# Reshaping a minibinder against a YfbM family protein

The starting design is a 63-residue minibinder whose two helices sit against a YfbM family protein from Actinomycetes.

Target sequence: MVMTWTARALTPEEHAAVTTNAKVVVDLLEDEPPHPKLALHLGTAWHGIHWLLTGTAYESESAVGQAIFGGEPIGRNLGHGPAHLLDHRVVRRVDDALESLSVADLADRFDPDLMVEADISPGFWHDPEIFETLLAPRYRALQRFYRRARKAGAPVLTAIL

Starting binder sequence: MDEVERFLLKIYEKAAKKIEKKRQKAIAEGKSTKELNKIRFEQIRVFFKLLKIYQKIQAILNQ

This is the structural model for those sequences.
């Protein structure tokens, strides 16, 4: 059992569908995206990335905090809460904020003792390879995902599953 | 040992249900996204507690 984070950059058709009927969110998240680059799967890396971006376990107010926890709730509880929808203005703000923080900046912030003390999941922060194998590549993917969504003018749907 | 973990599981499952009712009430009352996120974070903390309990139970069963 794990809690994983996923995101979809919505096509205009998908955006219209979820706006018209929030119940379609479940089907959309279960369906294959029209293009693989419209989906992002962070697995269990999301909480560590969030902490590196914000310095805290949970917040949704800063532009970088909105990368993981931004947007408005939409639809029913999926088991670990509802999905959240980031409109294009929030996507732009997030993209701008992520552009200003490199993997090297996050490496400087990485601190296994503080992350264990803050109860950041999954807790294996003292693994000497975890930043380079789990966090760094997934943060680069997060940056690319929001850049693609911004360029497409696409809203973003996120969920913890 | 298994008995303790199953007891904690019951407690946190009840807590998760209580928090979901709190979330539904907050939605009905028109609470802001910021207020709903506070409840969301409370709920996520409980989900992580449940995860740790399940992992402990699995470890015991695999001994």
């Amino acid at each position: 059992m794990v809690m994983t984070w996923t995101a979809r950059a919505l096509t205009p058709e998908e955006h219209a569908a979820v706006t018209t009927n929030a119940k379609v969110v479940v089907d959309l998240l279960e369906d294959e995206p029209p293009h693989p680059k419209l989906a992002l799967h962070l697995g269990t890396a999301w909480h560590g990335i969030h902490w590196l971006l914000t310095g805290t376990a949970y917040e949704s107010e800063s532009a970088v905090g909105q990368a993981i926890f931004g947007g408005e709730p939409i639809g029913r509880n999926l088991g670990h809460g509802p999905a959240h929808l980031l409109d294009h203005r929030v996507v732009r703000r997030v993209d701008d904020a992520l552009e200003s923080l490199s993997v090297a900046d996050l490496a400087d912030r990485f601190d296994p003792d503080l992350m264990v003390e803050a109860d950041i999941s999954p807790g294996f922060w003292h693994d000497p390879e975890i930043f380079e194998t789990l966090l760094a590549p997934r943060y680069r993917a997060l940056q690319r995902f929001y850049r693609r969504a911004r360029k497409a003018g696409a809203p973003v749907l996120t969920a913890i599953l | 040992m298994d008995e303790v973990e199953r007891f904690l599981l019951k407690i946190y499952e009840k807590a998760a249900k209580k928090i979901e009712k709190k979330r539904q009430k907050a939605i009905a009352e028109g609470k802001s996204t910021k207020e709903l996120n506070k409840i969301r974070f409370e709920q996520i903390r409980v989900f992580f507690k449940l995860l740790k309990i399940y992992q402990k139970i699995q470890a015991i069963l695999n001994q």

The binder's second helix supplies most of the interface, laying Phe41, Ile44, Phe47 and Phe48 along the target, with polar contacts on either side. The first helix reaches a target loop through binder Glu20 and Arg23.

Every structure and every verdict on binding here is computed, not measured. Each round makes a change to the incumbent, the best design so far.

## Round 1: Phe41Lys

Problem: Is Phe41Lys likely to hurt the interaction with the target?

Solution: Yes, predicted binding suffers badly. In the starting design, this ring rests against target Tyr58, Glu59 and Phe69; with lysine, no reliable complex emerges. A charged, flexible chain is probably a poor partner for the aromatic rings.

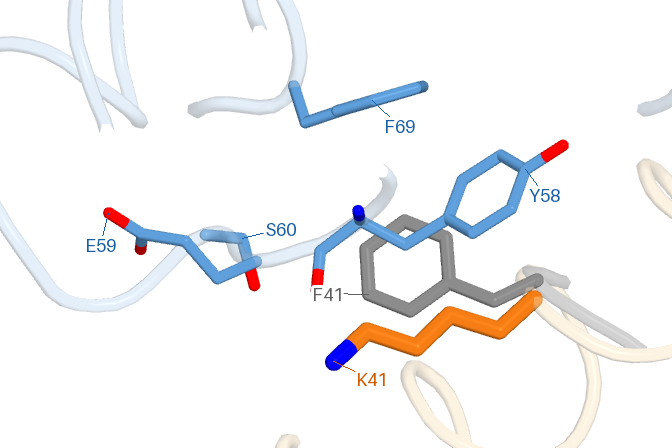
Phe41Lys overlaid on the earlier pose, with the old side chain gray, the new one orange, and target Tyr58, Glu59, Ser60 and Phe69 blue. In every panel, a dashed line is a polar contact in that particular model; some don't hold up in repeat predictions, and the text doesn't count them.

## Round 2: Lys34Glu

Problem: Would the Lys34Glu variant outcompete the incumbent for the target?

Solution: No, it is predicted to lose heavily. Binder Lys34, early in the second helix, lies against target Glu61. Reversing its charge leaves the binder's placement uncertain, plausibly because the two glutamates repel.

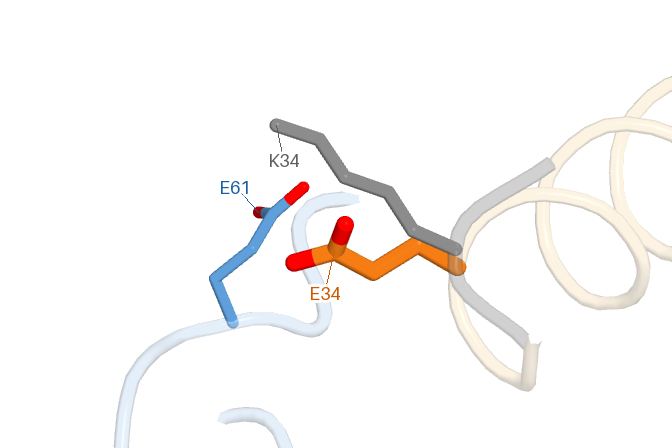
Lys34Glu beside target Glu61.

## Round 3: Phe41Arg

Problem: If the Phe41Arg variant were built, would it beat the incumbent at binding?

Solution: Probably not; it is expected to fall far short. As with lysine, the binder finds no convincing position. Arginine can stack on rings, yet target Tyr58 and Phe69 seem to need an uncharged partner here.

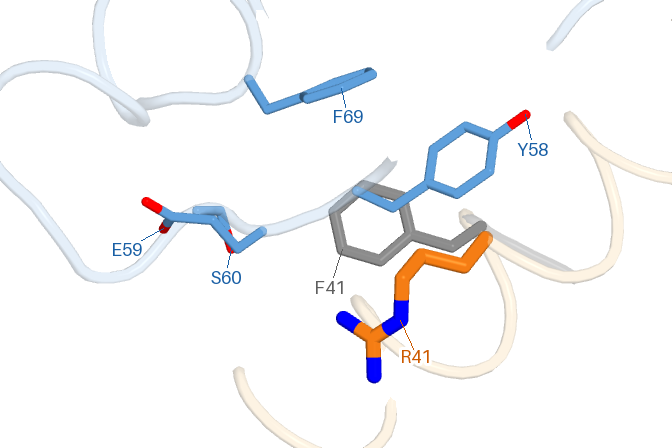
Phe41Arg overlaid on the earlier pose, near target Tyr58, Glu59 and Phe69.

## Round 4: Ile44Met

Problem: Should we expect Ile44Met to harm the interaction?

Solution: Yes, the predicted harm is severe. Binder Ile44, midway along the second helix, nestles against target Tyr58 and Phe69, whereas the variant cannot be placed reliably. Methionine is also hydrophobic, so isoleucine's compact, branched shape may be what matters.

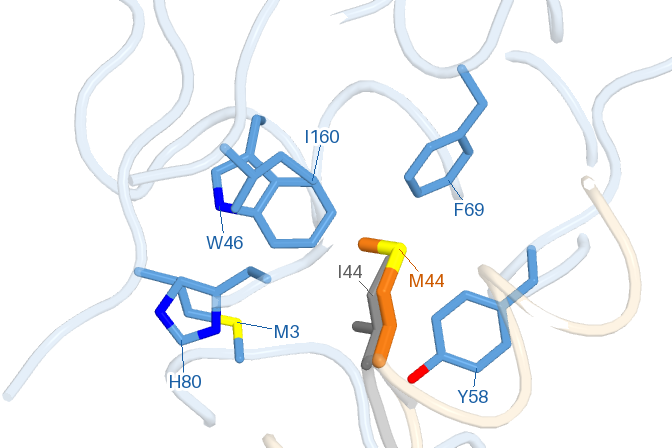
Ile44Met among target Met3, Trp46, Tyr58 and Phe69.

## Round 5: Leu51Glu

Problem: Would Leu51Glu win a contest with the incumbent for the target?

Solution: Yes, it is predicted to win. Leucine, late in the second helix, touches target Met1. Glutamate instead meets target Val2 and hydrogen-bonds to the backbone of Met3, suggesting that this stretch rewards a hydrogen-bond acceptor. The change is carried forward.

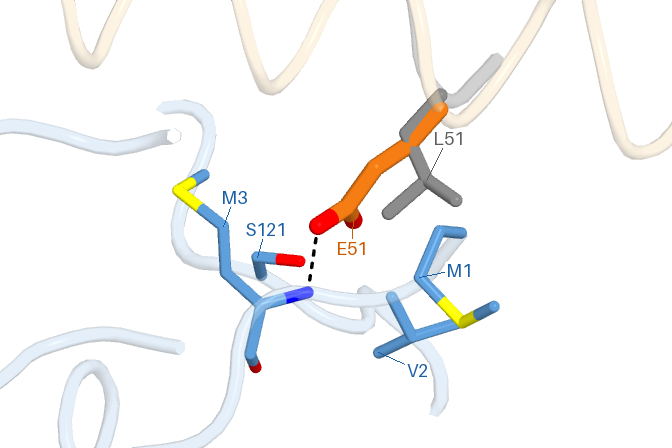
Leu51Glu with target Met1, Val2, Met3 and Ser121.

## Round 6: Ile44Val

Problem: Suppose we built Ile44Val: would it bind better than the incumbent?

Solution: Probably not; its computed binding is weaker. In the incumbent, isoleucine reaches target Met3, Tyr58 and Phe69, while valine keeps only Tyr58. Elsewhere, binder Glu51 gains a hydrogen bond to target Ser121, and binder Lys34 leaves target Glu61. One carbon shorter, valine likely underfills the site.

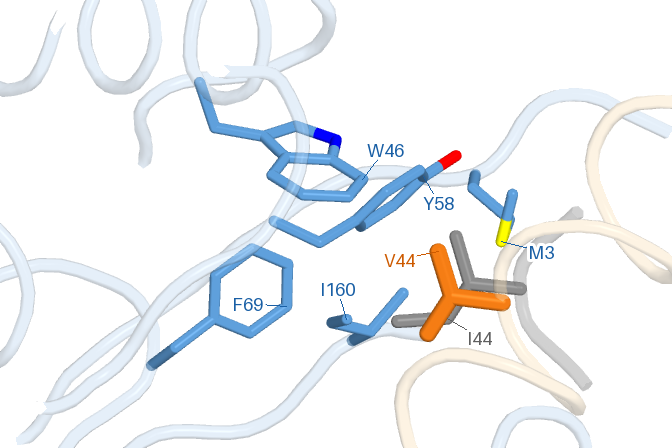
Ile44Val among target Met3, Tyr58 and Phe69.

## Round 7: Gln43Phe

Problem: Is Gln43Phe likely to weaken the interaction?

Solution: No, it is predicted to help greatly. Glutamine, on the second helix, only grazes target Asn77; phenylalanine lies against Asn77, His80 and Gly81. Covering this loop with a hydrophobic group plausibly drives the gain. Binder Glu5 and Leu8 also engage target Met1, while binder Phe48 leaves target Met3, Trp46 and His47. The incumbent becomes Gln43Phe/Leu51Glu.

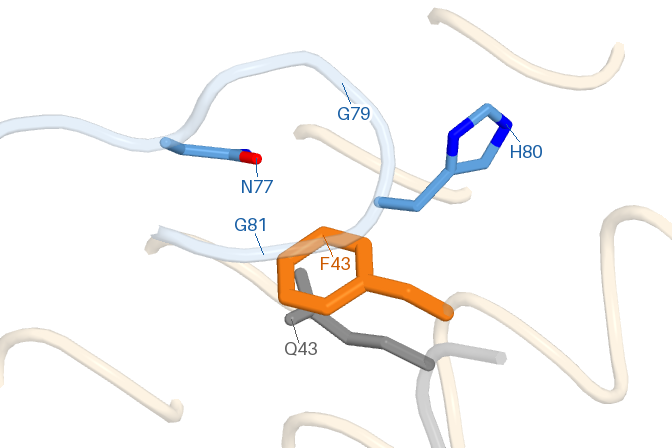
Gln43Phe beside target Asn77, Gly79, His80 and Gly81.

## Round 8: Phe47Glu

Problem: Could the Phe47Glu variant outcompete the incumbent?

Solution: No, it is expected to lose by a wide margin. Binder Phe47 spans target Met1, Val2, Met3 and His80, and glutamate yields no trustworthy arrangement. Burying a charge in this largely nonpolar spot is probably costly.

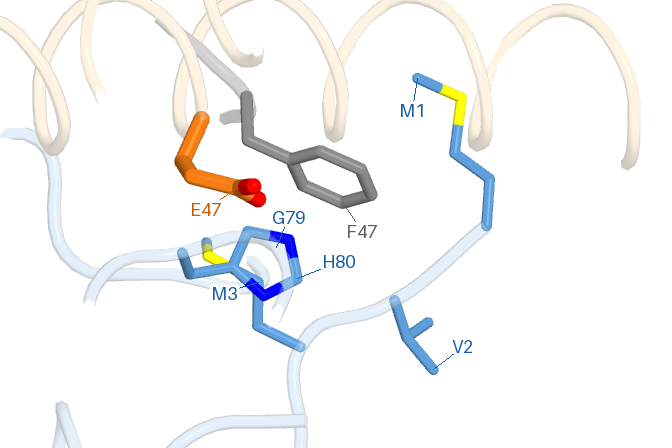
Phe47Glu overlaid on the earlier pose, near target Met1, Val2, Met3 and His80.

## Round 9: Arg23Ile

Problem: Once built, would Arg23Ile surpass the incumbent at binding?

Solution: Probably not; the prediction puts it far behind. Both side chains touch target Pro82, so the local contact does not explain the drop. The first helix may shift: binder Glu5 and Leu8 lose target Met1, while binder Tyr12 gains target Met1 and His80.

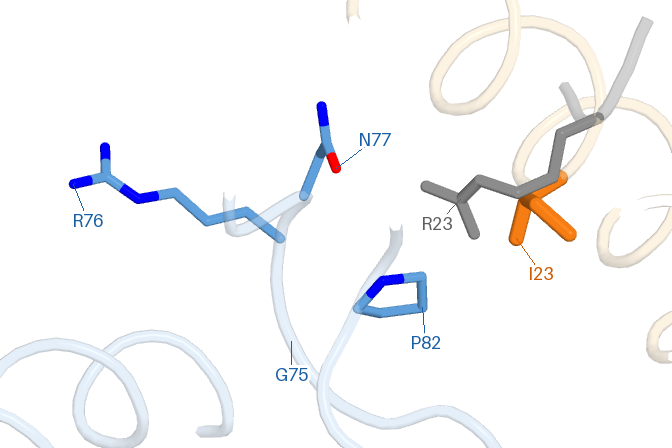
Arg23Ile near target Gly75, Arg76, Asn77 and Pro82.

## Round 10: Arg23Val

Problem: Is Arg23Val likely to damage the interaction?

Solution: Yes, modelled binding drops sharply. Valine also keeps target Pro82, and again binder Glu5 loses target Met1 while binder Tyr12 changes partners. Both replacements are short and branch near the backbone, so arginine's reach, charge or greater liking for helices may help seat the first helix.

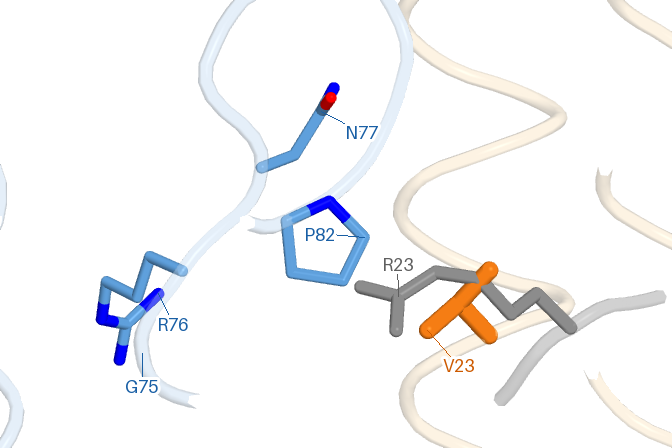
Arg23Val near target Gly75, Arg76, Asn77 and Pro82.

## Round 11: Phe43Leu

Problem: Would Phe43Leu prevail over the incumbent for the target?

Solution: Plausibly not; they are predicted to be evenly matched. Leucine keeps target His80 but gives up Asn77 and Gly81, while binder Phe48 regains target Met3 and Trp46. Hydrophobic contact with the histidine may suffice without a ring. The incumbent keeps phenylalanine.

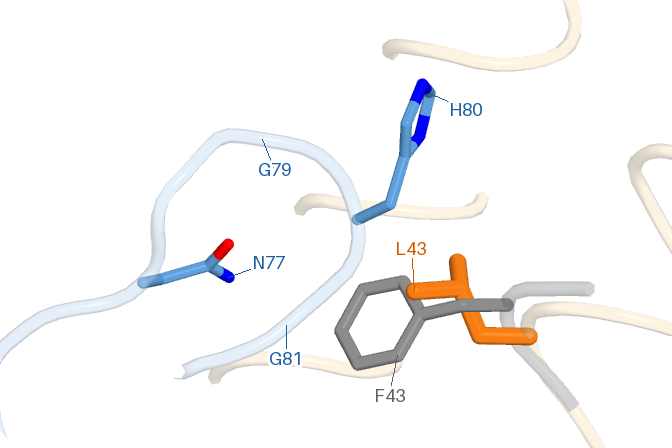
Phe43Leu beside target Asn77, His80 and Gly81.

## Round 12: Phe47Met

Problem: Assuming Phe47Met were made, would it beat the incumbent?

Solution: Probably not; its predicted binding falls short. Methionine holds target Met3 and His80 but misses Met1 and Val2, and binder Glu5 and Leu9 also lose target Met1. Binder Phe48 recovers some contacts, but these apparently cannot replace the broad ring at position 47.

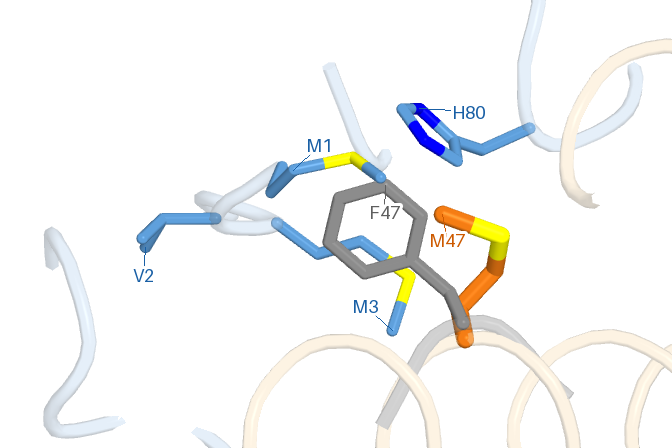
Phe47Met among target Met1, Val2, Met3 and His80.

## Round 13: Lys34Ala

Problem: Would you expect Lys34Ala to hurt the interaction?

Solution: No, predicted binding stays about the same. Alanine hardly reaches target Glu61, so lysine's contact there looks dispensable. This supports repulsion as the trouble with Lys34Glu. The incumbent stands.

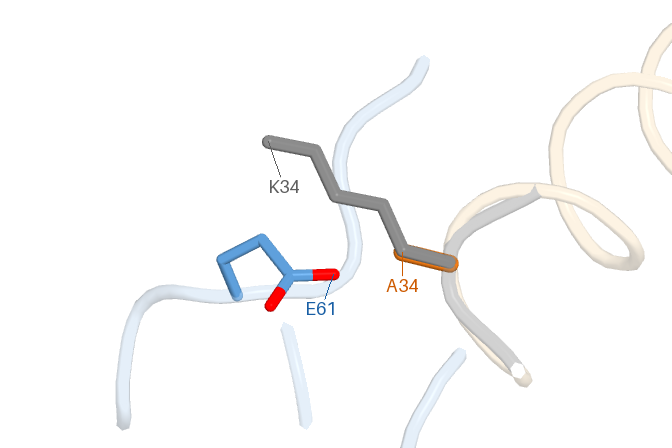
Lys34Ala beside target Glu61.

## Round 14: Tyr54His

Problem: Would the Tyr54His variant outcompete the incumbent?

Solution: Plausibly not; their computed binding is about level. Either ring, near the binder's end, touches target Met1, which may be all this position needs. New contacts elsewhere, including a hydrogen bond from binder Tyr12 to target His80, bring no clear advantage. Tyrosine stays.

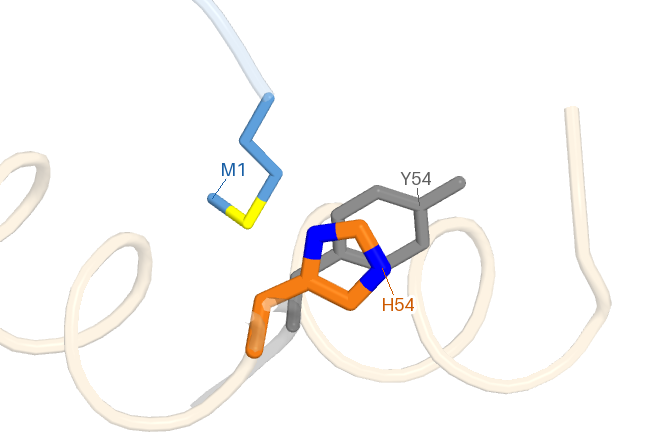
Tyr54His beside target Met1.

## Round 15: Phe48Tyr

Problem: If we made Phe48Tyr, would it bind better than the incumbent?

Solution: Probably not; they are expected to be about even. Both rings lie along target Asp119 through Pro122, and tyrosine adds hydrogen bonds to the backbone of target Pro122 and Gly123. Those may merely repay the cost of taking its hydroxyl out of water. The change is not kept.

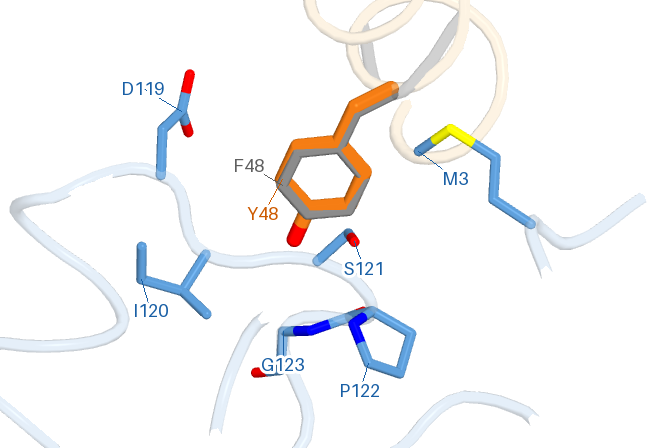
Phe48Tyr alongside target Asp119 through Gly123.

## Round 16: Leu50Trp

Problem: Is Leu50Trp likely to impair the interaction?

Solution: Yes, it is predicted to hurt. Leucine, on the second helix, only brushes target Met1. Tryptophan makes fuller contact, but binder Glu5 and Leu8 lose that same methionine, suggesting that the bulky ring displaces useful partners. Leucine stays.

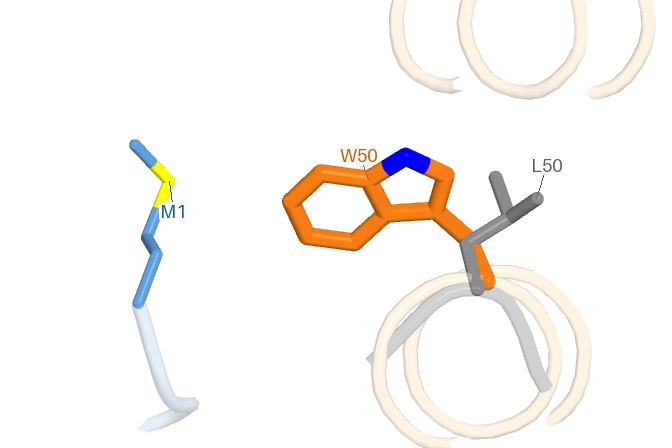
Leu50Trp beside target Met1.

## The Gln43Phe/Leu51Glu design

The best design overall carries Gln43Phe/Leu51Glu. It is predicted to bind far better than the start, with a confidently modelled interface.

Final binder sequence: MDEVERFLLKIYEKAAKKIEKKRQKAIAEGKSTKELNKIRFEFIRVFFKLEKIYQKIQAILNQ

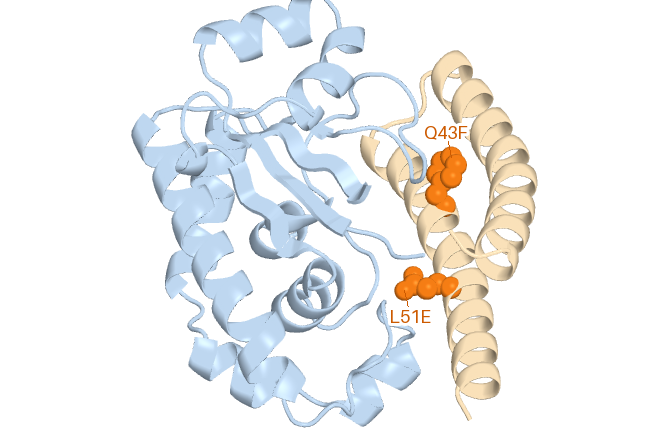
The whole final complex, with the target pale blue, the binder pale orange, and binder Phe43 and Glu51 as orange spheres.

## What does this target want?

The predictions favor a hydrophobic core on the binder's second helix: Phe41 and Ile44 against target Tyr58 and Phe69, and Phe47 bridging the target's first residues and His80. Binder position 43 does well with phenylalanine or leucine against that same histidine. Around this core, they favor glutamate at binder position 51, beside the target's amino terminus, and arginine at 23, beside target Pro82. Alanine at binder position 34, tyrosine at 48 and histidine at 54 are tolerated without clear gain.

On the binder, the predictions argue against positive charge at 41, negative charge at 34 or 47, methionine at 44 or 47, valine at 44, short branched side chains at 23, and tryptophan's bulk at 50.